User: A tryptophan on a strand, close to a helix, marks a site on an acyl-CoA thioesterase from Cytophagales. How does a minibinder meet it?

Target: MTLSTDPFTFSILVQPSDIDELNHVNNVVYVRWVQEVAVAHWNTMASEQLKNEVAWMLHRHEIDYKNQSFLGDTITGYTWVGEAKGATFERFVKLMRGDVELTFSRMVWVMLDAKTLKPKRIDAPMIELLRKSYPS

Starting binder: MTFILKFKDGTIVEVTIEKRKNKDGTIRYIFDFTPIRGKHAVFQDFEEFLELLEKVLKIVEKQ

A model of the two together, with the target as the first chain:
Amino acid sequence: MTLSTDPFTFSILVQPSDIDELNHVNNVVYVRWVQEVAVAHWNTMASEQLKNEVAWMLHRHEIDYKNQSFLGDTITGYTWVGEAKGATFERFVKLMRGDVELTFSRMVWVMLDAKTLKPKRIDAPMIELLRKSYPS
Amino acid sequence: MTFILKFKDGTIVEVTIEKRKNKDGTIRYIFDFTPIRGKHAVFQDFEEFLELLEKVLKIVEKQ
């Protein structure tokens, strides 16, 4: 049943600070959560050495707002990697409340050398790392 | 709409924000980030990036 392609998951609890005066989660908060899920995946997969050698620049973020969430909801973020080409790769993030889709995101990230901040080609070992949900 | 994000370290990034309506009636936002001066490493400056983006997104939502 379990496959190596199962996406990384990350749990978020809606806090009072996430809620506007109308008791809805603010749209910008979903953008924050999407990036938190992406950061959590990278921080889970990357060694400390790799974190010091690589930086990431966000080139593009497309986000679809499907449904709202409210105070006390538990949000599950799912993320997986799509096509990698040169120094870029696609990342997808889905935010869910149970079976209800809240947002869907497509992101394009650019890998940078952390010291020079120049684009750095994503090689096969890096692609393999990014496509796993958890370290082996 | 197009905005300039100015980071504390002097990095300047242009963001273009486009709001679209999908066929099913849901809303899509599209952010395109273009470095103008320096380079922004989002994972290292996460909170500053979000603070700047929040300000410009609130402007777009009033449209």

Reply: That is the target's Trp56, which a binder loop contacts. The binder's third strand pairs with the target's strand from His59 to Tyr65, while its helix lies against target Val28, Arg32 and Gln35. All structures and binding effects here are model predictions, not experimental findings. Each trial changes the binder and is compared with the parent sequence, the best so far.

User: What comes of alanine in place of Ile27 and proline in place of His40?

Reply: The variant scores level with the parent sequence, which stays. Ala27 keeps the backbone hydrogen bond to target Tyr65. Pro40 settles against target Met57, Leu112 and Leu117, without a net benefit.

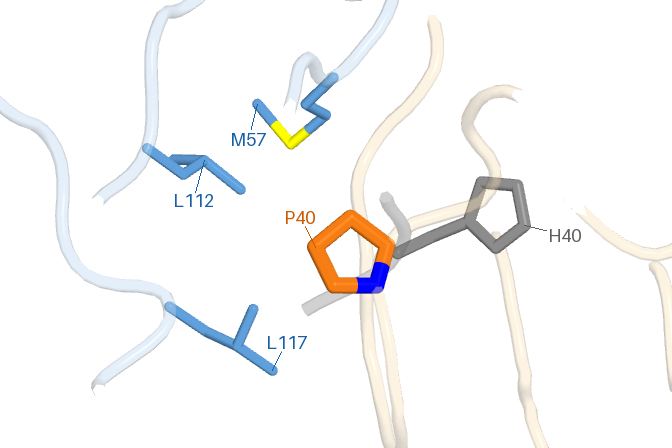
Proline (new, orange) in place of His40 (old, gray), with target Met57, Leu112 and Leu117 in blue. Only one of the repeated predictions is pictured each time, with dashes for its possible hydrogen bonds; a bond that most other predictions lack is treated as absent in the text.

User: And valine in place of Ile27, methionine in place of Tyr29 and His40, and glutamine in place of Phe33?

Reply: The modelled interaction gets weaker. Strand pairing survives and Met40 reaches target Met57 and Leu112, but Gln33 lacks the ring that lay against target Leu58 and His59. That nonpolar cover may matter, though no change is isolated.

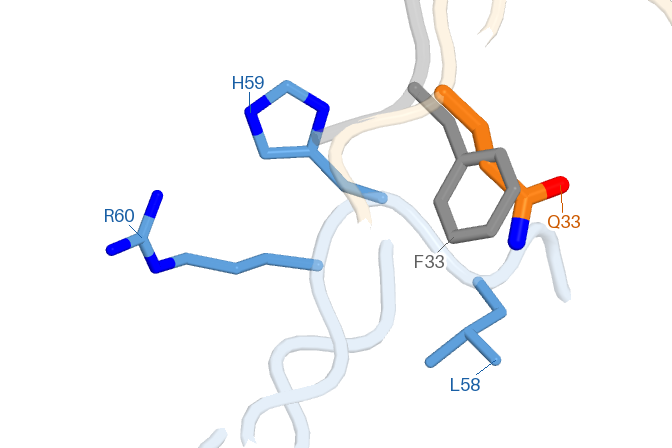
Glutamine in place of Phe33, near target Leu58, His59 and Arg60.

User: What about serine in place of Asp32 and leucine in place of Gln44?

Reply: This pair scores below the parent sequence. Ser32 offers target Arg60 a neutral hydrogen bond instead of a salt bridge, probably a poorer match for its positive charge. Loop residue Leu44 finds no lasting partner.

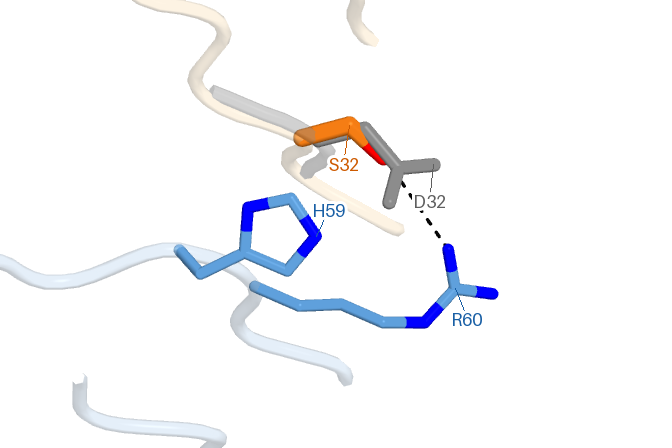
Serine in place of Asp32, near target His59 and Arg60.

User: Suppose we have leucine in place of Phe31, aspartate in place of Phe33 and Phe43, and tyrosine in place of Phe46?

Reply: That is expected to be a much weaker binder. Leu31 loses target Val31, Asp33 loses Leu58, and Asp43 leaves the patch formed by target Val39, Trp42, Trp56 and Trp109. Tyr46 keeps only target Gln35. Carboxylates are costly to bury, so they plausibly suit these nonpolar surfaces badly.

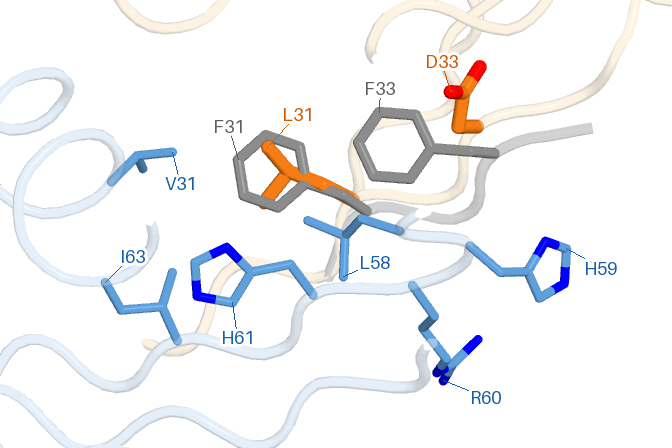
Leucine in place of Phe31 and aspartate in place of Phe33, near target Val31, Leu58 and His61.

User: How does isoleucine in place of both Phe43 and Leu50 fare?

Reply: The score hardly moves, so the parent sequence stays. Ile43 still touches target Val39, Trp42 and Trp56, though not Trp109, and helix residue Ile50 keeps target Arg32. A ring seems dispensable at binder position 43.

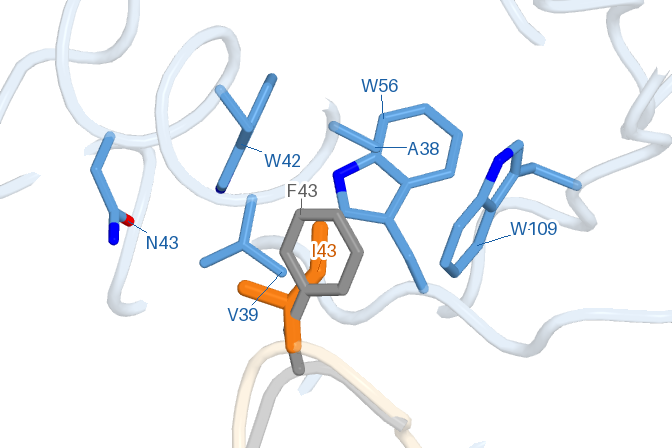
Isoleucine in place of Phe43, near target Val39, Trp42, Trp56 and Trp109.

User: And serine in place of Phe33 with leucine in place of His40?

Reply: The variant is far inferior by the score. Ser33 hydrogen-bonds to the backbone of target Leu58, and Leu40 touches target Met57, but the ring's packing against Leu58 and His59 is gone. A small polar group apparently cannot replace it.

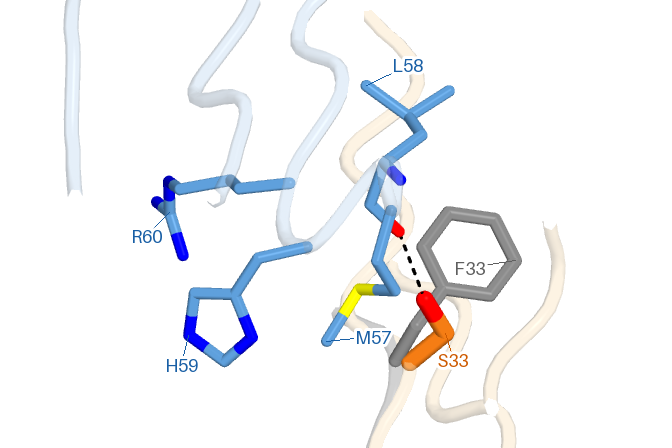
Serine in place of Phe33, near target Leu58 and His59.

User: What follows from tryptophan in place of Arg28, isoleucine in place of Phe33, glutamate in place of Lys39 and leucine in place of Gln44?

Reply: The modelled interaction gets much weaker. Ile33 preserves that position's contacts, but Trp28, lying against target Glu62 and Asp64, cannot form arginine's salt bridge to Asp64. Glu39 lets go of target Leu117, and Leu44 has no stable contact. Removing positive charge beside acidic residues may contribute.

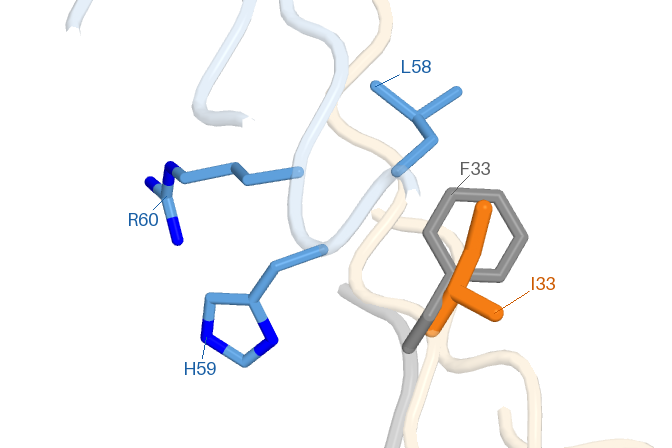
Isoleucine in place of Phe33, near target Leu58, His59 and Arg60.

User: What about valine in place of Asn22 and threonine in place of Phe49?

Reply: They score about the same as the parent sequence and are not kept. Val22 gives up a hydrogen bond to target Asp64, and Thr49 no longer reaches target Gln35 or Leu58, suggesting that these contacts contribute little.

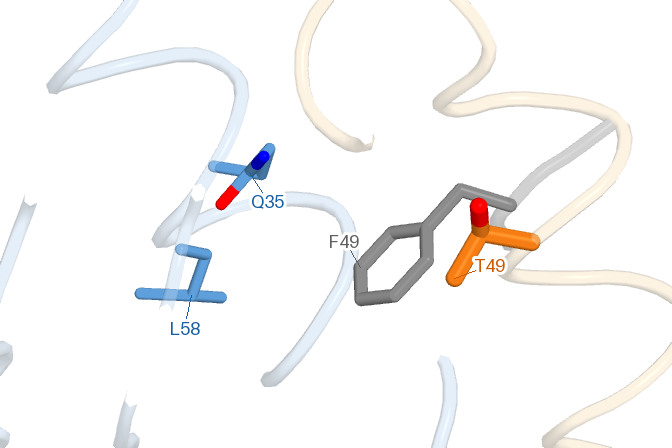
Threonine in place of Phe49, near target Gln35 and Leu58.

User: In the helix, how about phenylalanine in place of Leu50 and isoleucine in place of Leu53?

Reply: Predicted binding is essentially unchanged, as is the parent sequence. Phe50 spreads from target Arg32 onto Val28 and Val31, while Ile53 still only grazes Val31. The wider contact brings no evident reward.

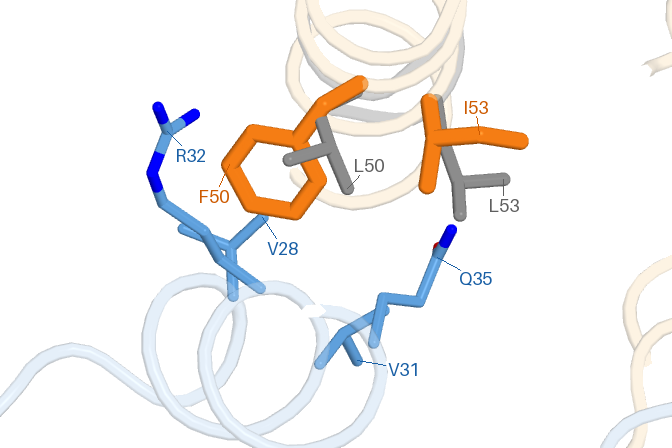
Phenylalanine in place of Leu50 and isoleucine in place of Leu53, near target Val28, Val31 and Arg32.

User: And valine in place of Ile27 with tryptophan in place of Phe43?

Reply: The result is a tie by the score, and neither is kept. Val27 retains the backbone bond to target Tyr65. The larger Trp43 adds target Ala38 to its neighbors, so filling this patch further seems not to help.

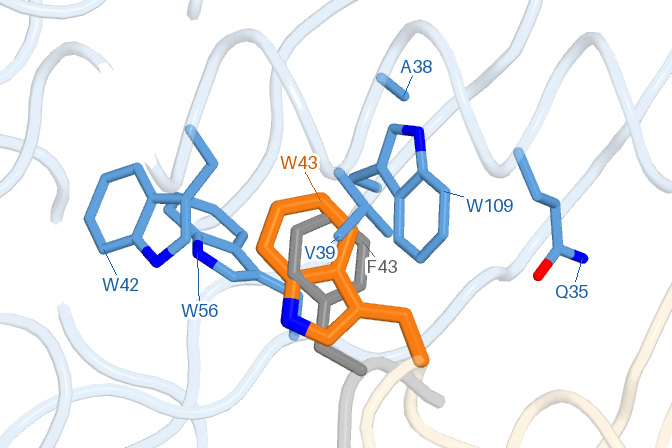
Tryptophan in place of Phe43, near target Ala38, Val39, Trp42, Trp56 and Trp109.

User: What happens with histidine in place of Phe43 and arginine in place of Phe46?

Reply: This is expected to be a stronger binder, and it becomes the parent sequence. Their own contacts do not explain it: His43 leaves the nonpolar patch and just brushes target Ala55 and Trp56, while Arg46 skims the target helix. Binder Lys39 now reaches target Met57, and His40 hydrogen-bonds to the backbone of target Leu58, so the loop may sit more favorably.

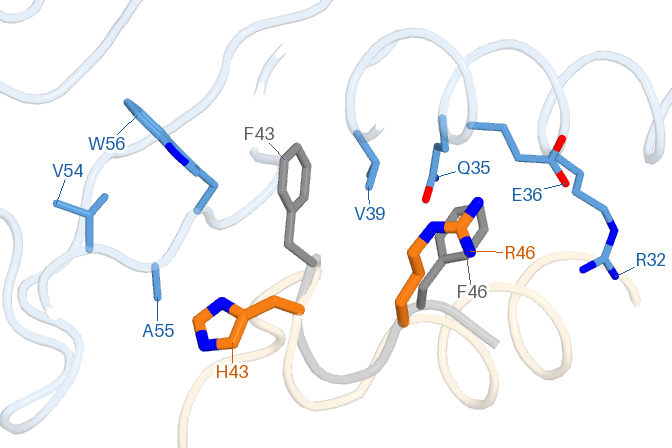
Histidine in place of Phe43 and arginine in place of Phe46, near target Gln35, Glu36, Ala55 and Trp56.

User: Next, leucine in place of Phe31, methionine in place of Gln44, aspartate in place of Glu47 and histidine in place of Phe49?

Reply: The combination scores below its parent sequence. Met44 reaches target Val39, Trp56 and Trp109, but Leu31 loses target Val31, His49 loses Leu58, and the shorter Asp47 drops a salt bridge to target Arg32. Binder His40 also loses its hydrogen bond, so the cost may be shared.

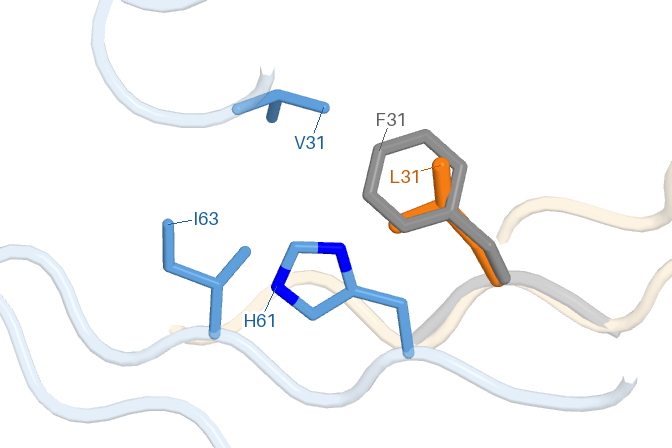
Leucine in place of Phe31, near target Val31, His61 and Ile63.

User: What of glycine in place of Ile27, valine in place of Asp32, phenylalanine in place of Leu53 and histidine in place of Glu54?

Reply: The modelled interaction weakens sharply. Val32 cannot pair with the charge of target Arg60, and salt bridges to target Arg32 vanish from binder positions 47 and 54, although Phe53 gains target Val31. Gly27 keeps its backbone bond but could loosen the strand. The lost charge pairs are a plausible cause.

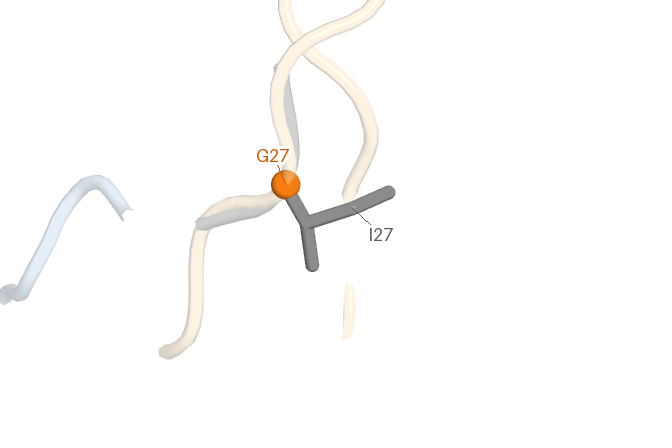
Glycine in place of Ile27, with no target residue near enough to draw.

User: And arginine in place of Asn22 with proline in place of Ile27?

Reply: These score on a par with the parent sequence, which stands. Arg22 forms a salt bridge to target Asp64 but approaches the positive Lys66, perhaps cancelling the benefit. Pro27 rests on target Tyr65 and keeps the backbone bond.

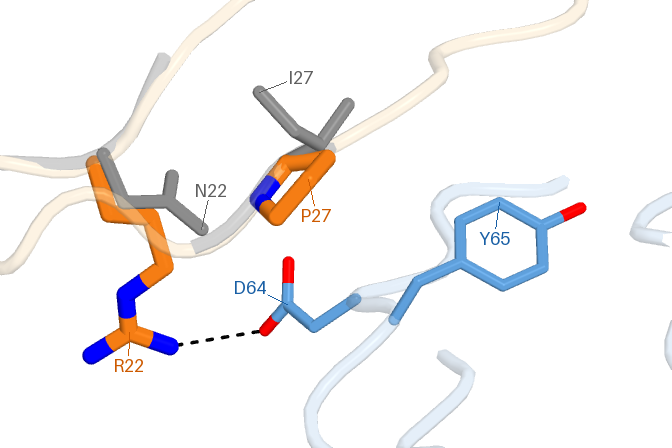
Proline in place of Ile27 and arginine in place of Asn22, near target Asp64 and Tyr65.

User: How about glutamate in place of Asp32, proline in place of His40 and Ala41, and phenylalanine in place of Leu57?

Reply: This variant is superior by the score and becomes the parent sequence. The longer Glu32 keeps the salt bridge to target Arg60 and adds His59. Phe57 extends from target Val28 to Asn27 and Tyr65. Pro40 meets target Leu112 and Leu117, and the prolines may stiffen the loop, where binder His43 takes over backbone pairing with target Trp56 from binder Val42. No single change can claim the gain.

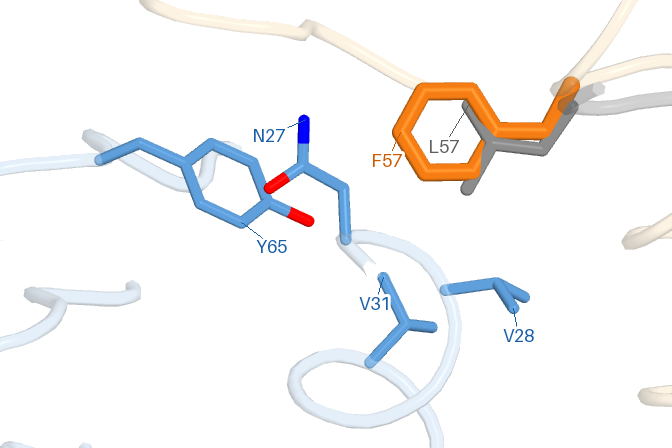
Phenylalanine in place of Leu57, near target Asn27, Val28 and Tyr65.

User: Then aspartate in place of Glu32, valine in place of Pro40, glutamate in place of Gln44 and threonine in place of Arg46?

Reply: A weaker binder is expected. Asp32 keeps target Arg60 but loses His59, Val40 trades target Leu117 for Met57, Thr46 loses target Val39, and Glu44 has no steady partner. Binder His43 also loses its hydrogen bonds to target Trp56, suggesting a displaced loop.

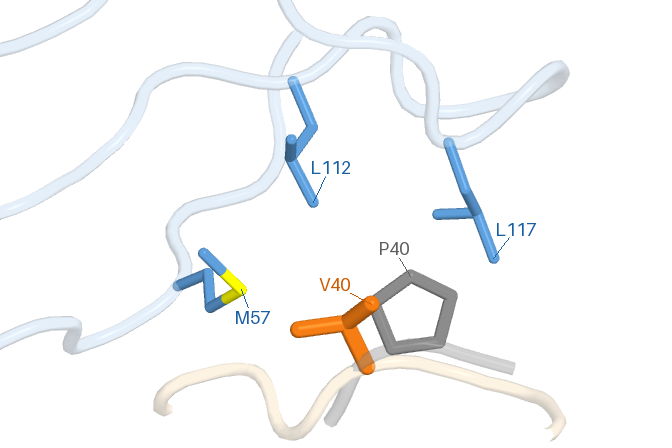
Valine in place of Pro40, near target Met57, Leu112 and Leu117.

User: And phenylalanine in place of Pro41 with leucine in place of Phe57?

Reply: That pair is inferior by the score. Phe41 gains target Leu58, but binder His43 loses target Ala55 and a hydrogen bond to Trp56. Leu57 falls short of target Tyr65. Either the altered loop or the smaller helix side chain could be responsible.

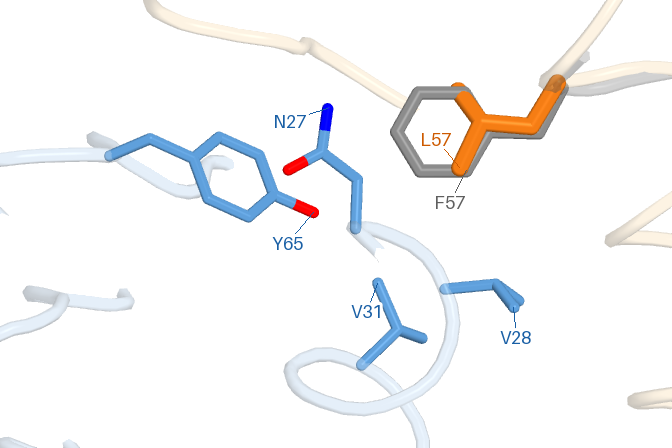
Leucine in place of Phe57, near target Asn27, Val28 and Tyr65.

User: What about alanine in place of Ile27, isoleucine in place of Phe33, proline in place of Lys39 and lysine in place of Glu54?

Reply: The modelled interaction holds about steady, and the parent sequence is retained. Ala27 keeps its backbone bond, Lys54 still touches target Val28, and Pro39 only grazes target Leu117. Ile33 still covers target Leu58, suggesting that an aliphatic side chain can serve there.

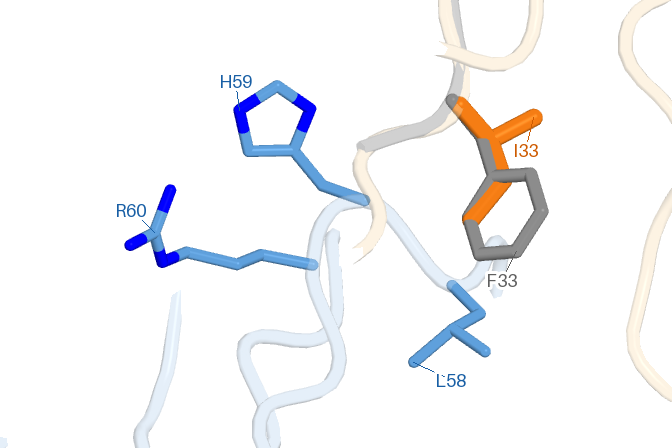
Isoleucine in place of Phe33, beside target Leu58 and His59.

User: Which design comes out best, and what does this target want?

Reply: The best carries Glu32, Pro40, Pro41, His43, Arg46 and Phe57. It scores far above the start, with a confidently predicted interface.

Final binder: MTFILKFKDGTIVEVTIEKRKNKDGTIRYIFEFTPIRGKPPVHQDREEFLELLEKVFKIVEKQ

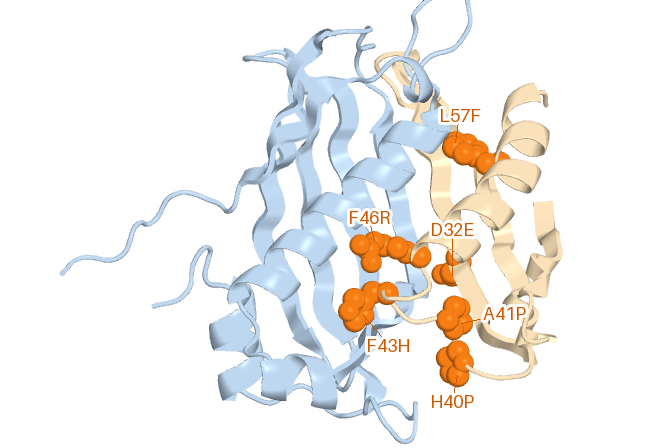
The final complex, with the target pale blue, the binder pale orange and the changed side chains as orange spheres.

The predictions favor a binder strand paired with target His59 to Tyr65. Along it, they favor Arg28 facing target Asp64, Phe31 against target Val31 and His61, an acid at 32 facing target Arg60, and a sizeable nonpolar residue at 33 over target Leu58. Position 27 binds through its backbone and tolerates several side chains.

In the binder's loop and helix, the favored combination has prolines at 40 and 41, His43 bonded to the backbone of target Trp56, Arg46 on target Val39, and Phe57 reaching target Tyr65. These arrived in groups, so individual credit is uncertain.

The predictions argue against polar residues at binder position 33, leucine at 31, and removing the charges at 28 and 32, though each was tested alongside other changes. Extra bulk at 43 or 50 brings no predicted gain.